# Designing a minibinder against a DUF3795 domain protein

Our target, a DUF3795 domain-containing protein from unclassified Chloroflexota, has this sequence: MAEMMARCGYKCSLCLIYRENLKEDPKNRRRFRDGVDKYYGDKLTLEECYCDGCMTDDSEDPVLVTKDCEVRPCAIARNIENCAYCVEYPCQTIKRKFVERPKVEEKYGSPIPEQAYRLFVMPYESKRTLDTIRGKTKRKYVG

We start from this 77-residue minibinder: SLEAMEAYLESEAAEVNAILEEIDAGIKAKLKGEESSLSGYSLSELFAMQDEYQNIYDSLKDSLYDVEDLIAAEKAQ

The two are predicted to dock like this:
Amino acid sequence: MAEMMARCGYKCSLCLIYRENLKEDPKNRRRFRDGVDKYYGDKLTLEECYCDGCMTDDSEDPVLVTKDCEVRPCAIARNIENCAYCVEYPCQTIKRKFVERPKVEEKYGSPIPEQAYRLFVMPYESKRTLDTIRGKTKRKYVG
Amino acid sequence: SLEAMEAYLESEAAEVNAILEEIDAGIKAKLKGEESSLSGYSLSELFAMQDEYQNIYDSLKDSLYDVEDLIAAEKAQ
């Protein structure tokens, strides 16, 4: 599957409930429900465990797992692909969406197994992703 | 029966989860410099054990999901 990234830097191509990953294996819906409950305490119904991807145009009326996302409308209004291209990055809005392994493990109360990290944390480590994009596109002034 | 297989898989998953909890406690203890029933293992060995048993647990959960789907299909007939 080609890489697909959300406007907030989440990697939709790695997210279990992205529509293409649910087509690949419908069991991903229950894996996601159970995994986010276990590691984040998030209680979602199976129906809620679905996402069209936030890059889907509004004209398609996408079903998005995050119902009140502040990042998507901001990125659309600024006409930018994702927050890495915003002059204000990293603003307070995007900082509230950062997922970081040490903080997840602190709240969970234990180190997270590597398989669980790859499924439930790594796809959402947007700070690393967005910082990398900014580093590649930023020109540094010498002098 | 499908219900018997479901109960079996639930019981097996619970047993593996108990092993994972023991490994987790051993990892926590080792990070704190404390003794545990698993003090004979290095931290690296404990992480490898955790990965192995997590794979087993995940496989059991996947099988449980399959059985649940079969039960639901049977009830829909």
């Amino acid at each position: 599957m080609a890489e697909m990234m959300a406007r907030c830097g989440y990697k939709c191509s790695l997210c279990l409930i992205y529509r293409e990953n649910l087509k690949e294996d419908p069991k991903n819906r229950r894996r996601f429900r159970d995994g986010v409950d276990k590691y984040y305490g998030d209680k979602l119904t199976l129906e809620e465990c679905y996402c069209d991807g936030c890059m889907t145009d509004d004209s398609e009326d996408p079903v998005l797992v995050t119902k009140d996302c502040e990042v998507r409308p901001c990125a659309i209004a600024r006409n930018i692909e994702n927050c890495a291209y915003c002059v204000e990055y990293p603003c307070q809005t995007i900082k509230r969406k950062f997922v970081e392994r040490p903080k997840v493990e602190e709240k969970y109360g234990s180190p997270i197994p590597e398989q669980a990290y790859r499924l439930f944390v790594m796809p959402y480590e947007s700070k690393r992703t967005l910082d990398t994009i900014r580093g590649k596109t930023k020109r540094k002034y010498v002098g | 029966s499908l219900e018997a297989m479901e109960a079996y898989l639930e019981s097996e998953a619970a047993e593996v989860n108990a092993i994972l909890e023991e490994i987790d406690a051993g990892i926590k203890a080792k990070l704190k410099g404390e003794e545990s029933s698993l003090s004979g293992y290095s931290l690296s060995e404990l992480f490898a054990m955790q990965d192995e048993y997590q794979n087993i647990y995940d496989s059991l959960k996947d099988s449980l999901y399959d059985v649940e789907d079969l039960i639901a299909a049977e009830k829909a007939q």

The site has two parts. One is a charged helical patch, where the target's K27, R30, R31 and D34 face the binder's K61, D62, Y65, D66, E68 and D69, all on helix 2. The other is the target's loop from G109 to P113, with the helical Q115 just beyond. The binder meets it with D24 and K28 from helix 1, and Q50, D51, Q54 and N55 from helix 2.

Every structure and outcome here is a computational prediction, and none has been measured. Each design places mutations in the best binder so far, which we call the incumbent, and is compared with it.

1. We begin with D51N and Q54Y, and the predicted hold on the target is much firmer. The binder's Q54 lay against the target's P113 and Q115; tyrosine keeps both and also reaches Y39 and A116. An aromatic ring plausibly covers this proline-centred surface better than an amide does. N51 trades the aspartate's contacts with target Q115 for a hydrogen bond to the E114 backbone. On helix 1, N17 gains a hydrogen bond to target K38, D24 switches its bond from target S110 to Y108, and K28 largely lets go of the loop. We cannot divide the credit between the mutations, and both go forward in the new incumbent.

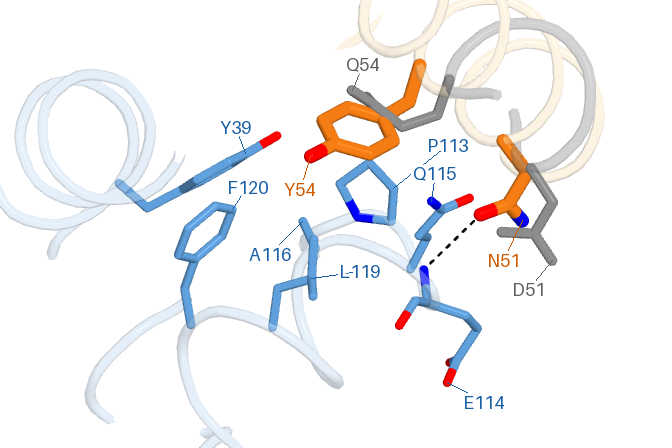
Q54Y and D51N beside target Y39, P113, E114, Q115 and A116, with old side chains gray, new ones orange and target residues blue, as in the other close-ups. In every panel, a dashed line is a polar contact in that particular model; the description keeps to bonds found in a majority of the models.

2. With L31I and E68A, predicted affinity sinks far below the incumbent's. The binder's L31 rested on target P111, which isoleucine, branching nearer the backbone, only grazes. A68 still touches target R30 but cannot form the glutamate's salt bridge. Both parts of the site lose something, and either loss could matter.

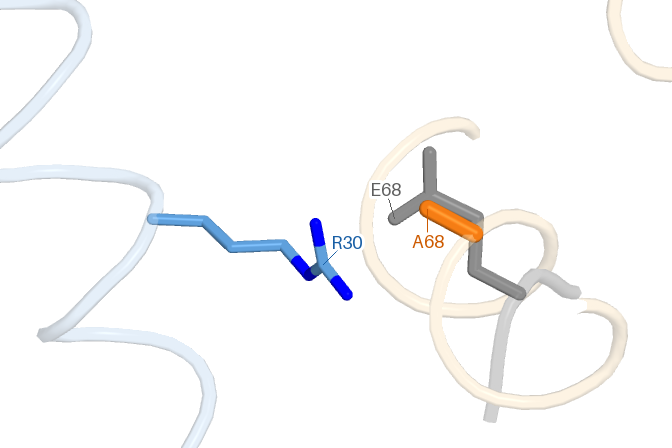
E68A beside target R30.

3. Next we evaluate A18S and K61M, which hurt predicted binding badly. Binder position 18 has no steady contact with the target as either residue. K61 formed a salt bridge with target D34; the uncharged methionine lies against target D131 instead, with the binder in a different pose. The lysine may help fix where helix 2 sits.

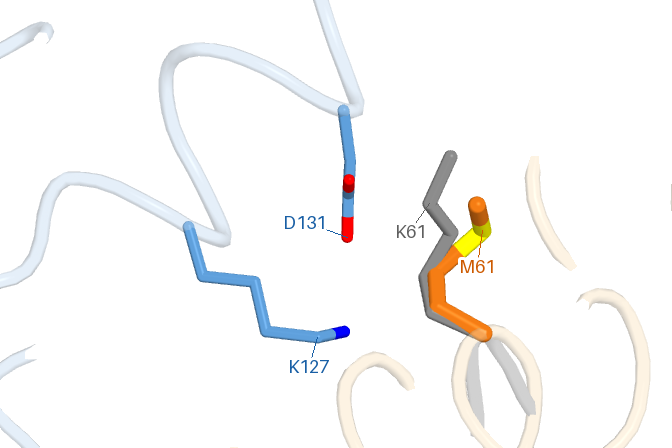
K61M with target K127 and D131, the incumbent overlaid on the variant's pose.

4. N17R and Y54E produce much looser predicted binding. The variant has no reliable placement, so we can reason only from the old contacts. The binder's N17 hydrogen-bonded to target K38, and arginine would bring like charges together. Glutamate at 54 would replace the ring covering target P113 and its neighbours with a charge that prefers water.

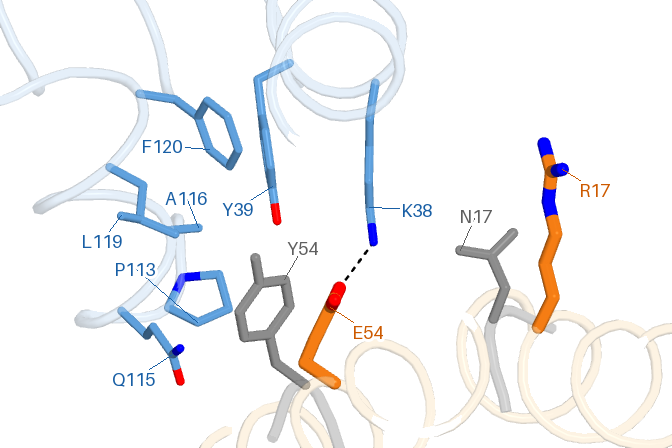
Y54E and N17R with target K38, Y39, P113, Q115 and A116.

5. With K28Q and Q50Y introduced, predicted affinity falls steeply, and the complex cannot be modelled with confidence. The binder's K28 only brushed target G109, but Q50 hydrogen-bonded to the backbone of target P111 and lay against P113. A rigid tyrosine may be unable to reproduce that arrangement.

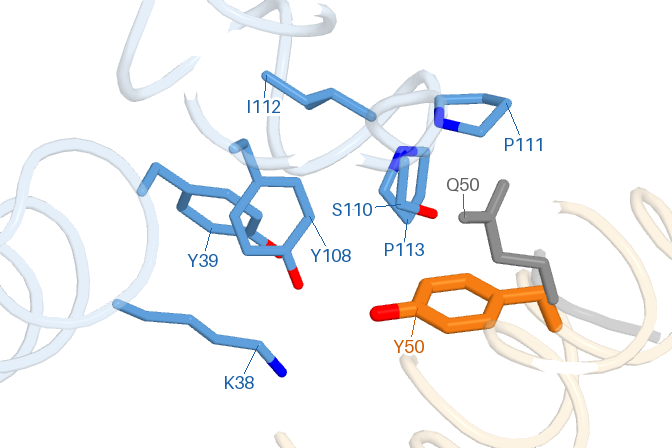
Q50Y by the target loop from S110 to P113.

6. Y65E and D69H are predicted to reduce affinity greatly. The binder's Y65 lay across target K27, R30 and R31 and hydrogen-bonded to D34 and the R30 backbone, while D69 paired with the charge of R30. Glutamate might seem suited to a basic patch, but it lacks the ring and would sit near the acidic D34. Histidine, mostly neutral, is a poor salt-bridge partner for arginine. No dependable pose emerges to test either explanation.

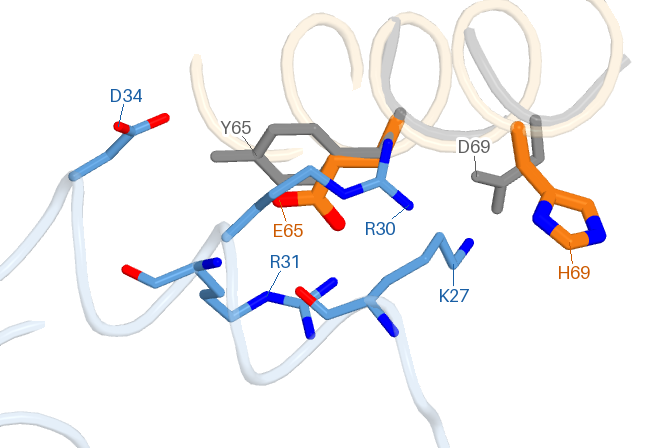
Y65E and D69H overlaid on the incumbent's pose, with target K27, R30, R31 and D34.

7. With K28R and E68D, the modelled grip is far looser than the incumbent's. Both mutations preserve charge, yet the binder shifts and neither new residue keeps a steady contact. Position 28 had only a faint touch on target G109 to lose, whereas E68 had its salt bridge to target R30. Aspartate is one carbon shorter, so reach may count as well as charge.

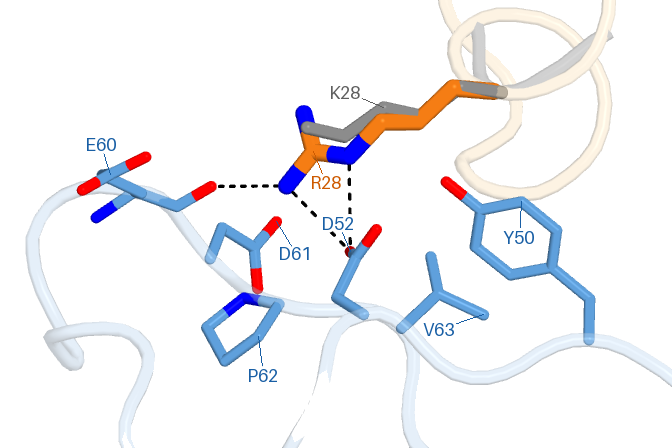
K28R with target Y50, D52 and E60 to V63, the incumbent overlaid on the variant's pose.

8. For D58E and E68K, affinity probably drops far below the incumbent's. The binder's D58 hydrogen-bonded to target Q115; in the shifted pose, the longer glutamate merely brushes target R31. K68 reverses the charge that paired with target R30 and finds no steady partner. Alanine, aspartate and lysine at 68 have each lost that bridge in a poorer design, though always alongside another mutation.

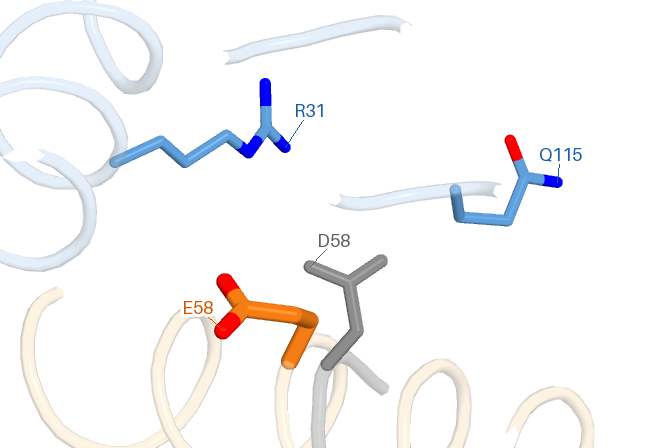
D58E with target R31 and Q115.

9. We evaluate N17H and D62S, and they hurt predicted binding, though more moderately. Histidine at 17 gives up the hydrogen bond to target K38 and hardly touches it. The binder's D62 formed salt bridges with target K27 and R31, while the small, neutral serine just grazes K27. Serine does remove an acid from near target D25, but that relief seems too little to offset the losses.

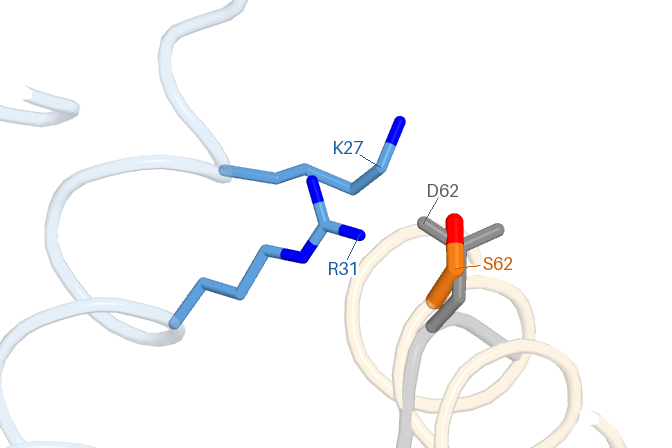
D62S with target K27 and R31.

10. Y65F and D69L produce far looser predicted binding, with no trustworthy pose. Phenylalanine keeps the binder's ring but lacks the hydroxyl that could bond to target D34. Leucine cannot replace the salt bridge from D69 to target R30. The ring alone may be insufficient, although the loss at 69 could equally explain the result.

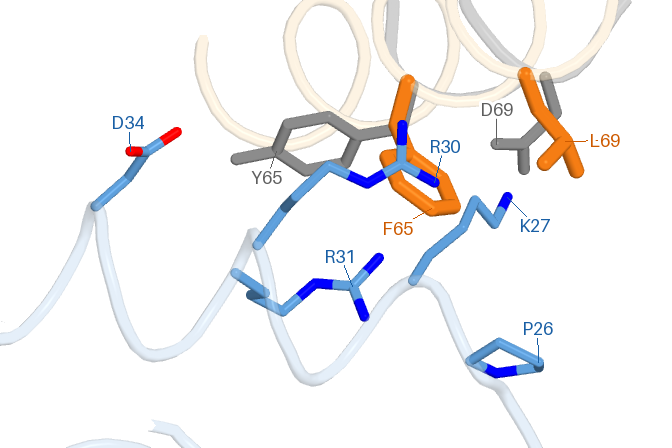
Y65F and D69L overlaid on the incumbent's pose, with target K27, R30, R31 and D34.

11. With D24R and N51R introduced, predicted affinity falls. Both arginines find partners. Like the aspartate before it, R24 touches target S110 and hydrogen-bonds to Y108, now through that residue's backbone. R51 exchanges the bond to the target's E114 backbone for a backbone-mediated one with Q115. The binder's Y54 slips off target Y39, but the contacts offer no clear explanation for the decline.

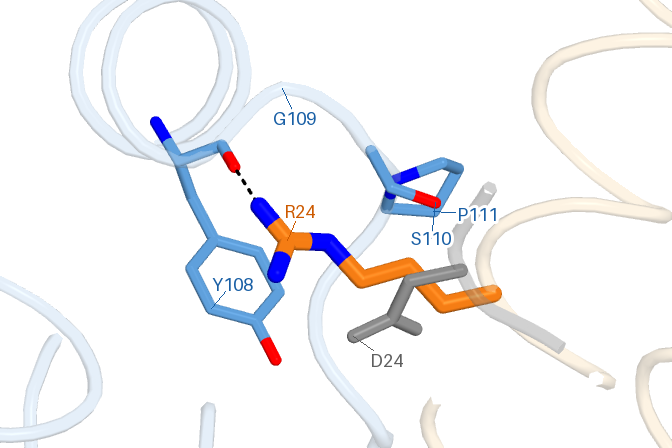
D24R by target Y108, G109, S110 and P111.

12. Y65D and D66Y are predicted to reduce affinity sharply, and the binder's placement becomes uncertain. The mutations exchange neighbouring side chains, so composition is unchanged. But the ring leaves its seat across target K27, R30 and R31, and position 66 loses the acid that paired with K27. This patch appears sensitive to where each group sits on the helix.

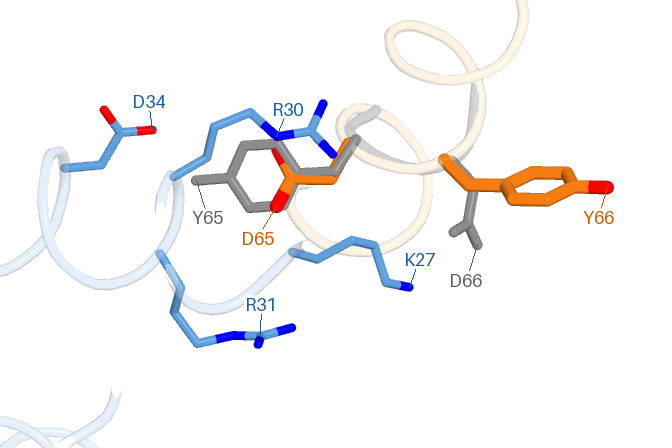
Y65D and D66Y overlaid on the incumbent's pose, with target K27, R30, R31 and D34.

13. With N17L and Y54L, the predicted hold is much looser than the incumbent's, and no pose is reliable. Leucine at 17 cannot hydrogen-bond to target K38. At 54 it is nonpolar but lacks tyrosine's flat face and reach over target P113 and Q115. Hydrophobicity alone seems not to suffice, though we cannot tell which position is responsible.

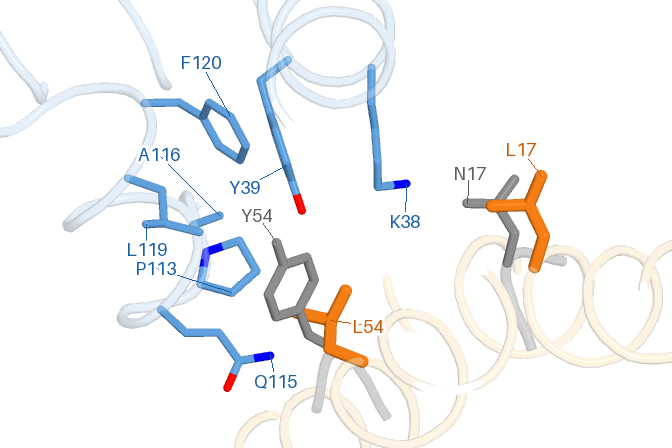
Y54L and N17L with target K38, Y39, P113, Q115 and A116.

14. With K28A and Q50R, affinity probably rises above the incumbent's. Alanine sheds a long, charged side chain that did little, and it lightly touches target G109 and S110. R50 keeps the glutamine's hydrogen bond to the target's P111 backbone and its contact with P113, as suits a flexible donor. The binder's D24 regains its bond to target S110, and N51 switches from target E114 to Q115. Y54 loses target Y39 and A116, so those contacts appear dispensable. The gain may reflect a better seating of the loop, but neither mutation is isolated. Both go forward in the new incumbent.

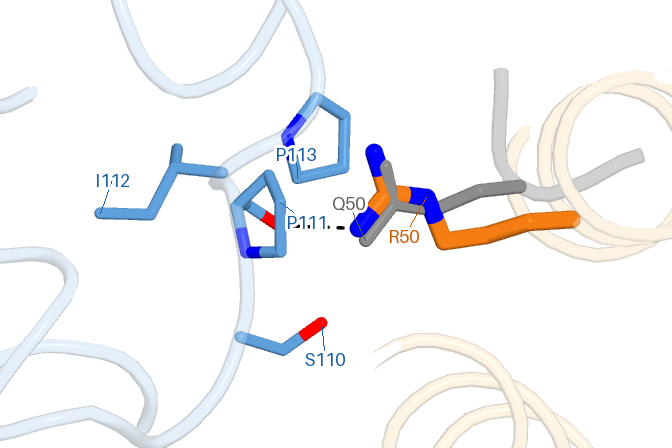
Q50R by target S110, P111, I112 and P113.

15. We evaluate Y65K and D66W, which severely hurt predicted binding and leave the pose unresolved. Lysine would put a positive charge where the binder's tyrosine lay among target K27, R30 and R31. Tryptophan adds bulk while removing the salt bridge from D66 to K27. Both seem poor matches for a basic surface.

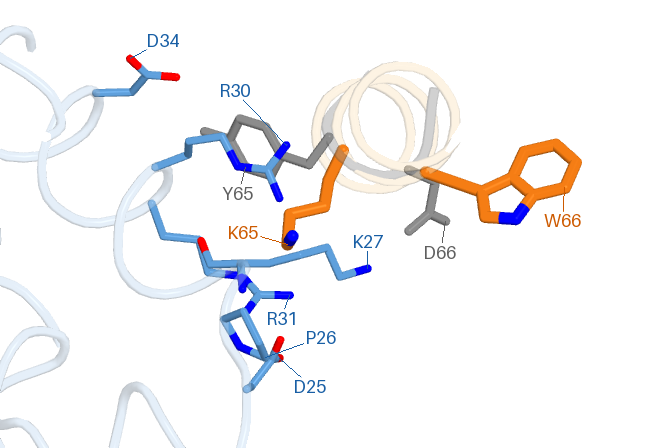
Y65K and D66W overlaid on the incumbent's pose, with target D25, K27, R30, R31 and D34.

16. R50I and D69N produce much looser predicted binding. The binder adopts a different pose, in which neither new residue has a steady contact. Isoleucine's side chain cannot donate the hydrogen bond that glutamine and arginine gave the target's P111 backbone. Asparagine keeps the size of D69 but loses the charge that paired with target R30. Either could have helped anchor the earlier pose.

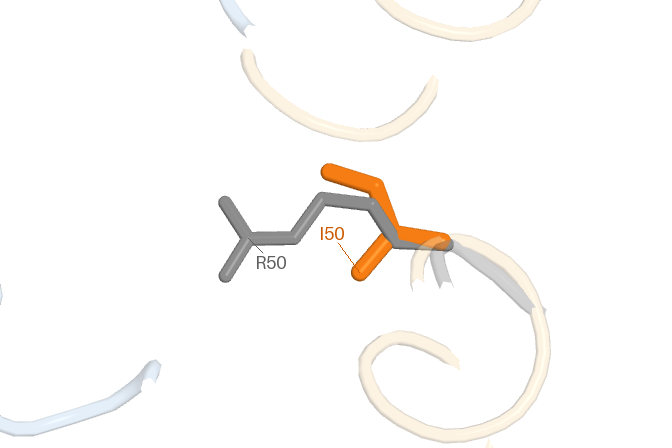
R50I with the incumbent overlaid on the variant's pose, and no target residue near enough to draw.

17. With F47S and N51Q introduced, predicted affinity falls a long way, and the complex is no longer modelled reliably. The binder's F47 lay against target P111, and serine removes that nonpolar cover. Glutamine keeps the amide with which N51 bonded to target Q115, but holds it farther out. Losing the ring is a plausible cause, though the longer amide may contribute.

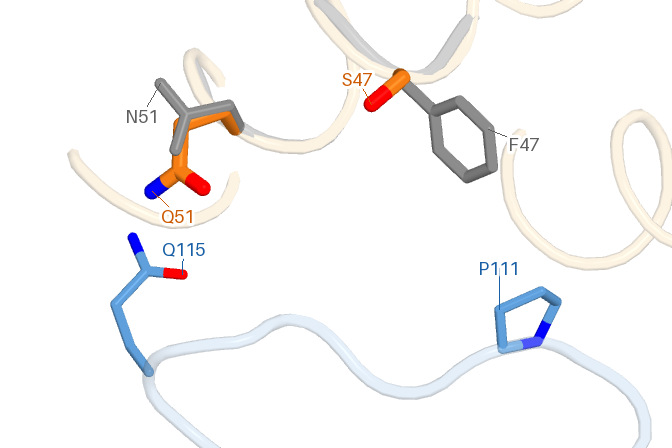
N51Q and F47S overlaid on the incumbent's pose, with target P111 and Q115.

The best overall is design 14, which carries K28A, Q50R, D51N and Q54Y. It has a confidently modelled interface and is predicted to bind far better than the starting design.

Here is its sequence: SLEAMEAYLESEAAEVNAILEEIDAGIAAKLKGEESSLSGYSLSELFAMRNEYYNIYDSLKDSLYDVEDLIAAEKAQ

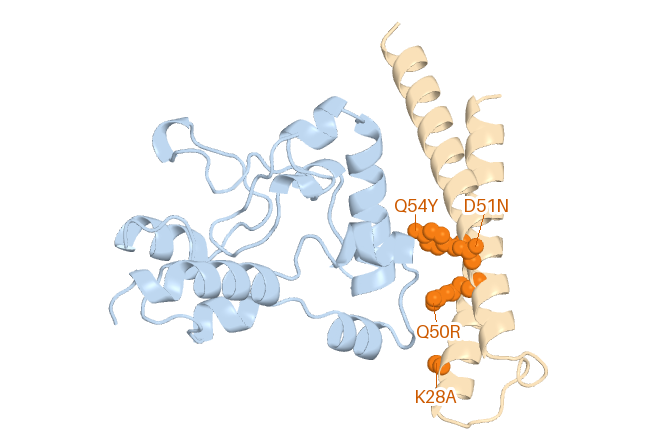
The whole final complex, with the target pale blue, the binder pale orange and the side chains changed from the start shown as orange spheres.

So what does this target want? Because mutations came in pairs, the lesson at any one position is an inference. Around the target's loop, the predictions favor nonpolar cover for P111, supplied by the binder's I27, L31 and F47, and a tyrosine at 54 over P113 and Q115. They favor a flexible hydrogen-bond donor at binder position 50, arginine in the best design, with a small alanine at 28. Short polar side chains complete this region: the binder's N17 bonds to target K38, D24 to Y108 and S110, and N51 to Q115.

At the charged patch, the predictions favor the binder's Y65, with both ring and hydroxyl, surrounded by matched charges. Binder D62 pairs with target K27 and R31, D66 with K27, E68 and D69 with R30, and K61 with D34. They disfavor designs that neutralize or reverse these charges, shorten E68, replace either interface tyrosine, remove the hydrogen-bonding group at 17 or 50, or thin the cover over target P111.